# Mutating a nanobody against a Burkholderiaceae TUDOR domain protein

The target is a hypervirulence associated TUDOR domain-containing protein from Burkholderiaceae, possibly just one domain of it. The binder is a 122-residue nanobody.

Target sequence: MNQRLKPHDPVAWQTPQGETHGQVTRVIKHATTVRGRHVAASPEAPSYEVQSAKSGKHAVHRASALHKRSGR

Starting nanobody: QVQLVESGGGVVQAGGSLRLSCAASGSTSNIYSMAWYRQAPGNVRRLVAAISVKSGSTNYEDSVRGRFTISRDNAENTVSLQMNSLKPEDTAIYYCNVEDEGQVFEDDDDSWGQGTQVTVSS

The site covers strand residues around target R37–A40 and K57–H61, the adjoining R35 and R62, and W13–Q17. The nanobody meets it mainly through CDR3, which pairs backbone to backbone with target H58, V60 and R62. Numbering is sequential along each chain and follows no antibody scheme.

Every structure and binding outcome here is computed, not measured. Each design is compared with the reference, the best so far, and its mutations carry forward only if it improves on that.

## 1. D to E at position 108

The sequence with E at 108 is predicted to bind about as tightly as the start, which remains the reference. The salt bridge from D108 to target K57 dwindles to a glancing contact. Binder V104 gains a backbone hydrogen bond to target R37, which may compensate.

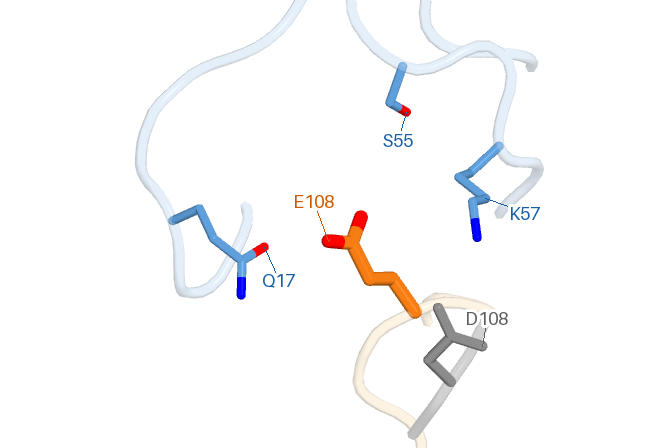
D to E at 108 near target Q17, S55 and K57, with the old side chain gray, the new one orange and target residues blue. Here and below, any dashes link polar atoms that lie close in one sampled model; some don't hold up in repeat predictions, and the text doesn't count them.

## 2. E to S at position 99

This mutation likely disfavors complex formation. E99 lies against target H38, V39 and A40, hydrogen-bonds to the backbone there and forms a salt bridge with R62. The variant cannot be placed reliably, but a short, neutral serine presumably fails to span that network.

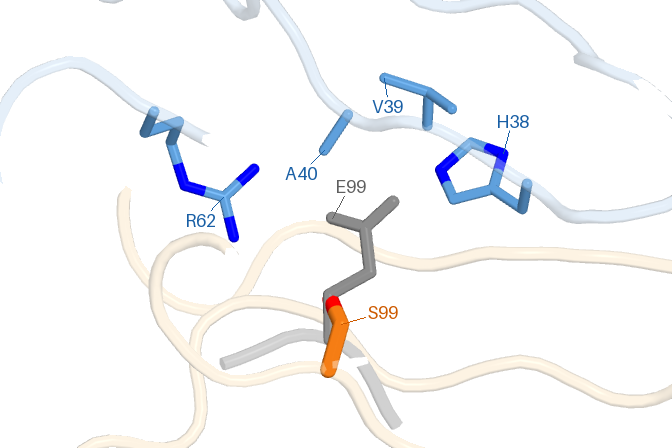
E to S at 99, overlaid on the earlier pose, with target H38, V39, A40 and R62.

## 3. D to E at position 107

With this mutation, the binder is expected to grip more tightly, and the design becomes the reference. Glutamate keeps the salt bridge to target R35 and the hydrogen bonds to H58, and now rests against K57. Binder N97 and F105 gain packing on target R37 and R35, respectively. The extra methylene probably lets the acid reach its partner while the loop settles closer.

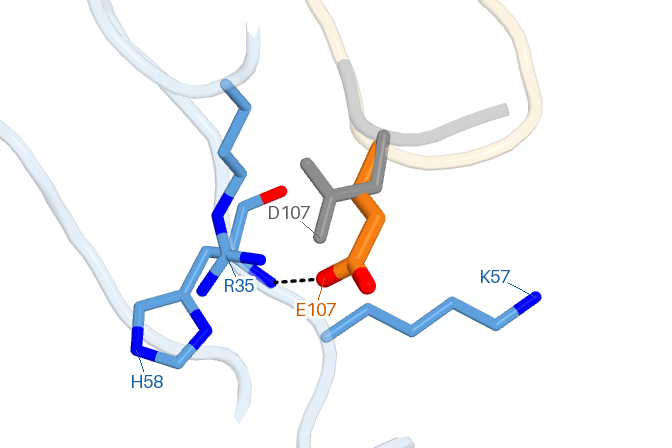
D to E at 107 with target R35, K57 and H58.

## 4. D to E at position 108

In the new background, this mutation would make predicted binding weaker. E108 still lies against target K57 but loses the salt bridge, and binder Q103 loses its hydrogen bond to the target Q14 backbone. New packing by binder V104 and E107 apparently cannot make up for this.

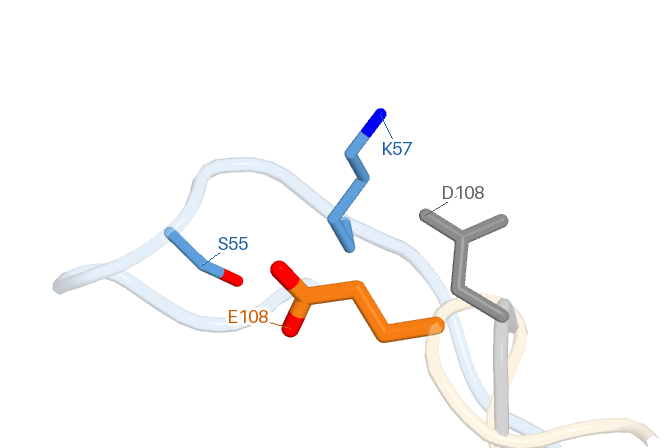
D to E at 108 with target S55 and K57.

## 5. Y to L at position 32

The sequence carrying L32 is predicted to bind more loosely. In CDR1, tyrosine covers target A40 and R62, whereas leucine reaches only R62. Binder N97 and Q103 also lose contacts, so the broad ring may help seat the whole interface.

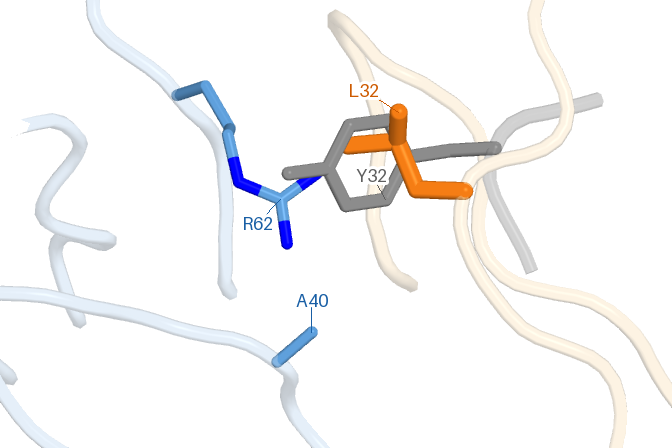
Y to L at 32 with target A40 and R62.

## 6. Y to L at position 32, D to E at 108, D to Y at 109

Together these mutations likely disfavor complex formation. Y109 spreads across target T15, P16 and Q17, where aspartate met only P16. However, L32 just grazes target A40 and R62, E108 lacks the K57 salt bridge, and binder E106 leaves T15. The losses seem to outweigh the added surface.

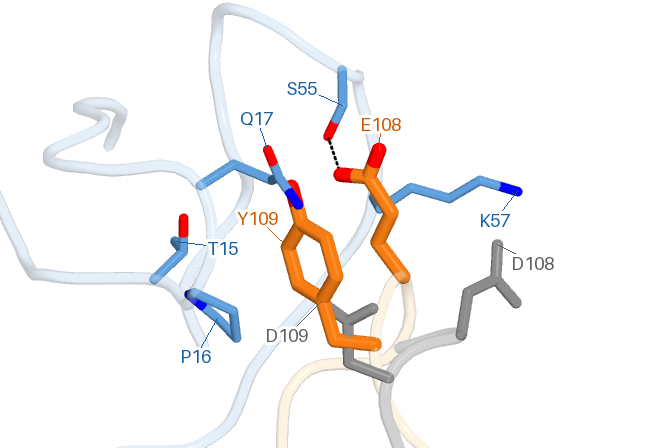
D to Y at 109 and D to E at 108 with target T15, P16, Q17, S55 and K57.

## 7. D to G at position 100

Once G100 is in place, the binder should grip about as tightly as the reference, by prediction. This position hydrogen-bonds to target R62 through its own backbone, which glycine does equally well, so the acid looks dispensable.

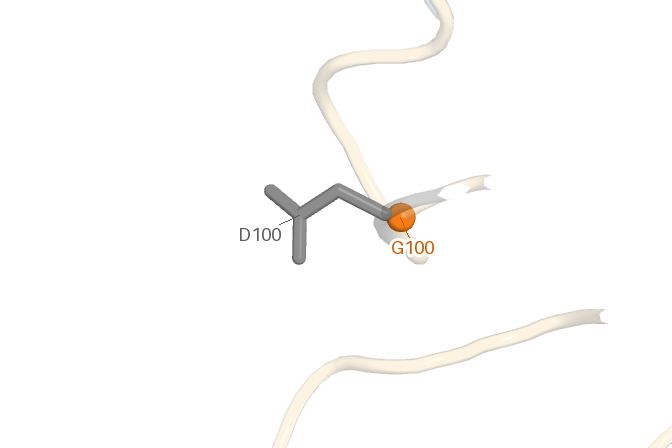
D to G at 100, with no target residue near enough to draw.

## 8. Q to H at position 103

On this prediction, H103 would make binding no different. Histidine keeps the packing on target H61 and trades a hydrogen bond to the Q14 backbone for one to H61, apparently an even exchange.

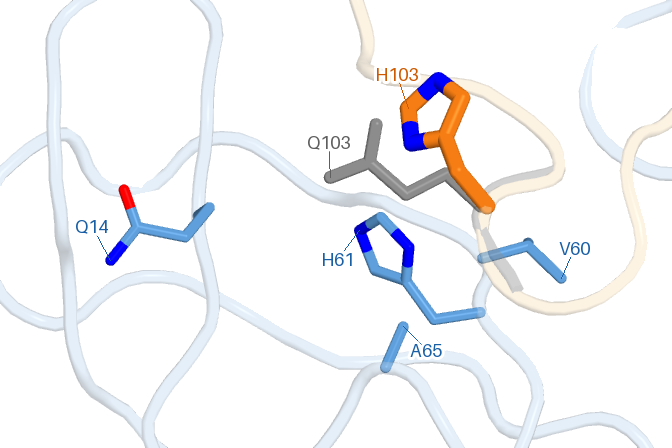
Q to H at 103 with target Q14, V60, H61 and A65.

## 9. A to D at position 50, F to H at 105, D to R at 109

This sequence is predicted to bind far more loosely, and no dependable pose emerges. A50 normally sits against target H38, F105 against V34, R35, R37 and V60, and D109 against P16. Burying an acid, making the ring polar or bringing arginine to a basic surface could each hurt, but their effects cannot be separated.

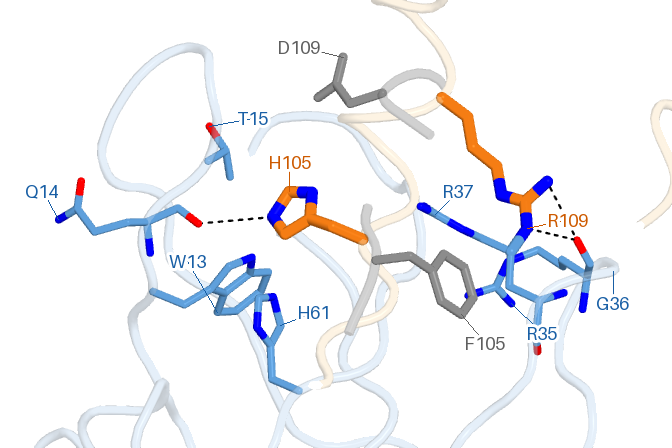
F to H at 105 and D to R at 109 with target W13, Q14, T15, R35, G36, R37 and H61.

## 10. G to V at position 102, F to L at 105, E to D at 107

This combination likely disfavors complex formation strongly, and its pose is uncertain. Valine may strain the backbone where G102 pairs with target R62, leucine offers less surface than F105, and D107 reverses an earlier gain. No single mutation can be blamed.

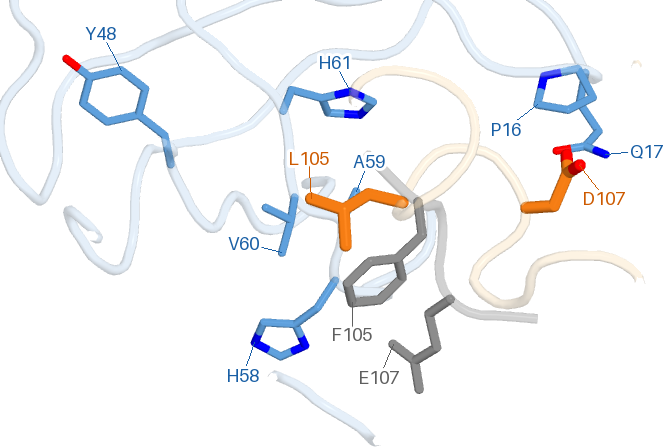
F to L at 105 and E to D at 107, overlaid on the earlier pose, with target P16, Q17, Y48 and H58–H61.

## 11. S to A at position 33, D to E at 108, D to Y at 109

With these mutations, the binder is expected to grip more tightly, and all three enter the reference. Y109 again covers target T15–Q17, and E108 again meets K57 without a salt bridge. A33 gives up serine's faint contact with target H38, while binder E99 gains a hydrogen bond to that histidine. Design 6 differs in having L32 and S33, so CDR1 matters to the outcome, but no one mutation earns the credit.

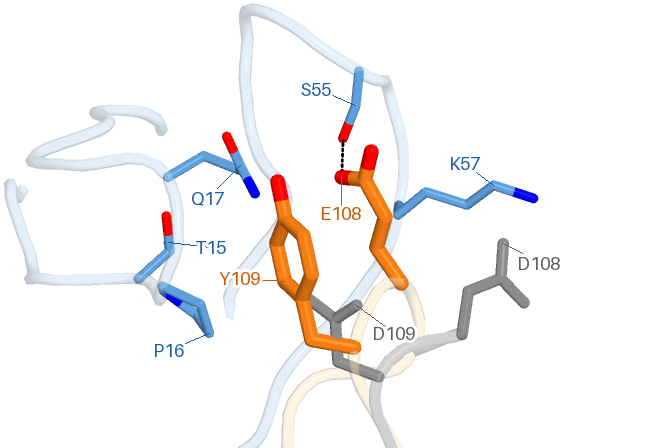
D to Y at 109 and D to E at 108 with target T15, P16, Q17, S55 and K57.

## 12. S to I at position 52

This CDR2 mutation would make predicted binding stronger, and it joins the reference. Serine has no lasting target contact, whereas isoleucine brushes target H38 and A40, and binder V104 gains packing on V39. A nonpolar group may help close this edge, although such light contacts only partly explain the gain.

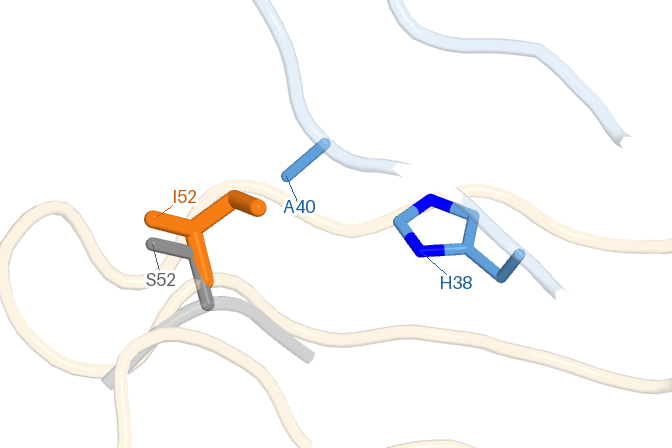
S to I at 52 with target H38 and A40.

## 13. E to H at position 99, E to D at 101, D to E at 110

This sequence is predicted to bind far more loosely, with no reliable placement. E99 and D110 form salt bridges with target R62 and R37, respectively, and the E101 backbone bonds to R62. Losing the acid at 99 is a plausible cause given design 2, though the other mutations may contribute.

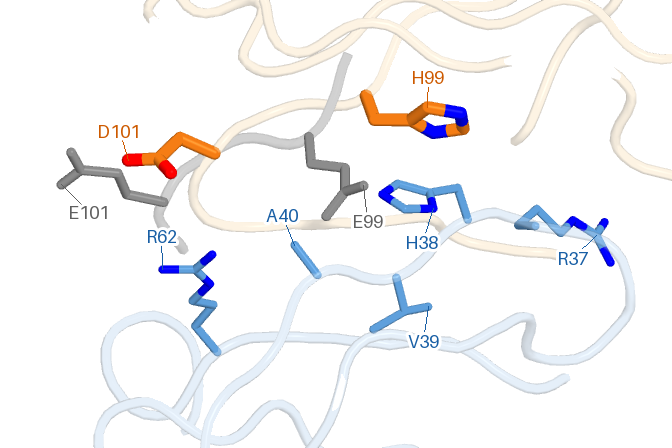
E to H at 99 and E to D at 101 with target R37–A40 and R62.

## 14. Q to H at position 103

In this background, H103 likely leaves complex formation unaffected. Its hydrogen bond again shifts from the target Q14 backbone to H61. Binder E106 picks up packing on target T15, to no evident benefit.

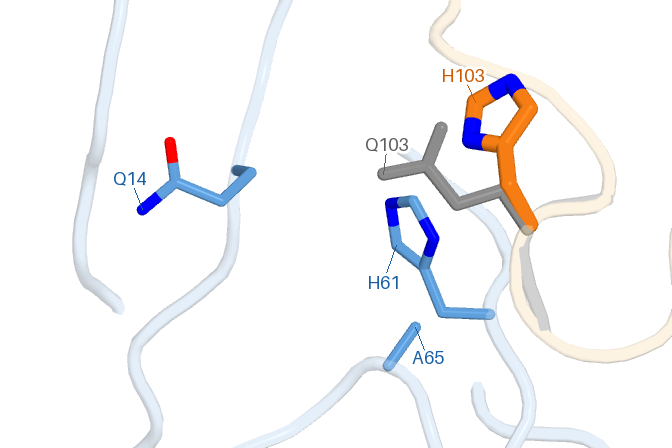
Q to H at 103 with target Q14, H61 and A65.

## 15. A to M at position 50

Once M50 is introduced, the binder is expected to grip more loosely than the reference. Methionine packs on target H38 as alanine does, but binder E99 loses its hold on H38 and binder Y32 leaves A40. Although binder E107 gains contact with target K57, the bulk probably crowds out more useful interactions.

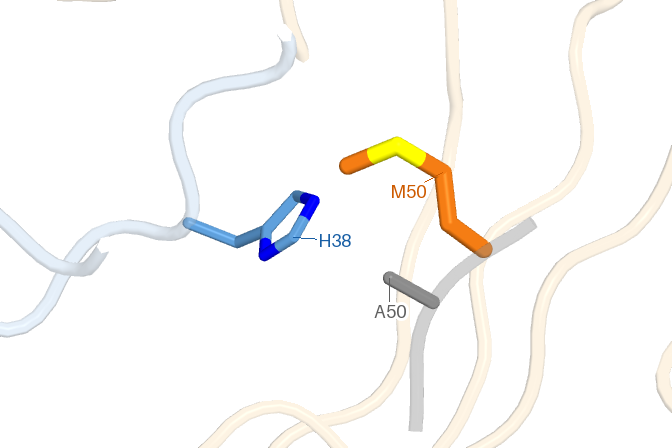
A to M at 50 with target H38.

## 16. N to W at position 59, E to H at 99, V to F at 104

These mutations would make predicted binding far weaker, and the pose is unresolved. N59 only skims target H38, while V104 nestles against V39, V60 and R62. The larger rings may not fit, and the acid at 99 is gone again, so the cause is ambiguous.

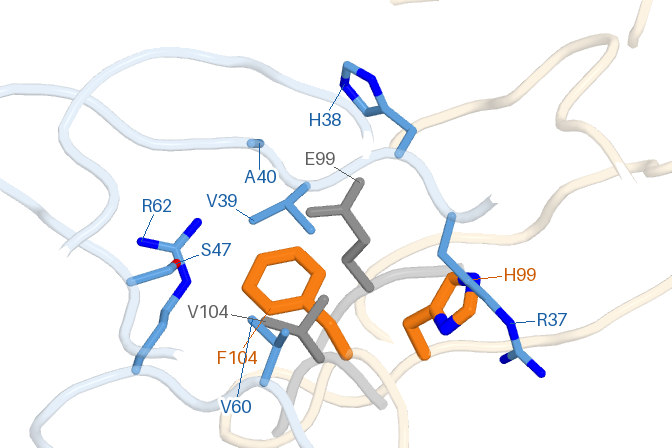
V to F at 104 and E to H at 99 with target R37–A40, S47, V60 and R62.

## 17. Q to Y at position 103

The sequence with Y103 is predicted to bind with unchanged tightness, so glutamine stays. Tyrosine packs on target H61 without the hydrogen bond to Q14, while binder V104 and E106 add contacts with H61 and T15, respectively. Packing on H61, shared by all three residues tried, may be enough here.

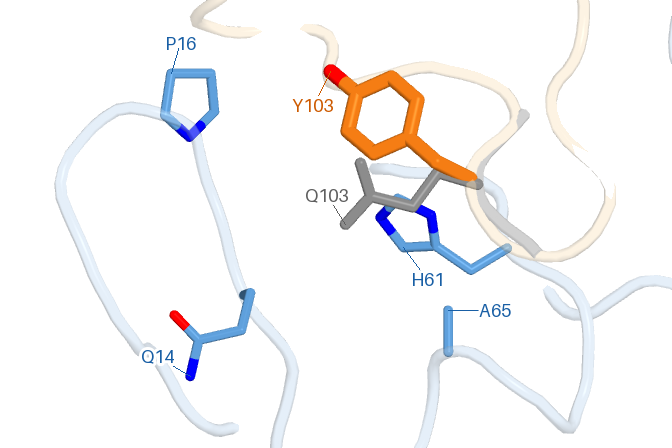
Q to Y at 103 with target Q14, P16, H61 and A65.

## The resulting nanobody

The best is design 12, carrying S to A at 33, S to I at 52, D to E at 107 and 108, and D to Y at 109. It is predicted to bind far better than the start, though confidence in its interface is only moderate.

Final sequence: QVQLVESGGGVVQAGGSLRLSCAASGSTSNIYAMAWYRQAPGNVRRLVAAIIVKSGSTNYEDSVRGRFTISRDNAENTVSLQMNSLKPEDTAIYYCNVEDEGQVFEEEYDSWGQGTQVTVSS

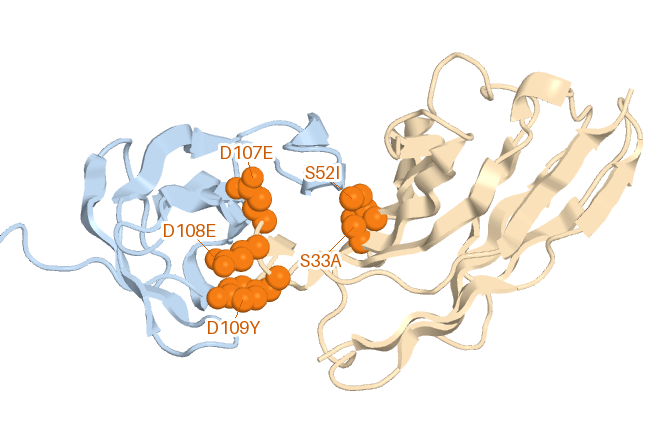
The final complex, with the target pale blue, the binder pale orange and side chains that differ from the start as orange spheres.

## What this target wants

The predictions favor a CDR3 that pairs with the target backbone at H58, V60 and R62 and presents acids to the nearby arginines: E99 to R62, E107 to R35 and D110 to R37. Glutamate is preferred over aspartate at 107, and every design lacking E99 is predicted to bind worse.

Binder V104 and F105 supply nonpolar packing around target V60, though both were changed only in combinations. Around target H38 and A40, the models favor aromatic Y32, small A50 and nonpolar I52, while framework Y37 and W112 lie against target R37. Y109 covers target T15–Q17, but its benefit, like that of A33, is never isolated. Position 100 tolerates glycine, and 103 accepts histidine or tyrosine.

The predictions argue against removing the acid at 99, shrinking Y32 to leucine or crowding target H38 from position 50. They also give no support to lengthening D108 on its own, which costs the salt bridge to target K57.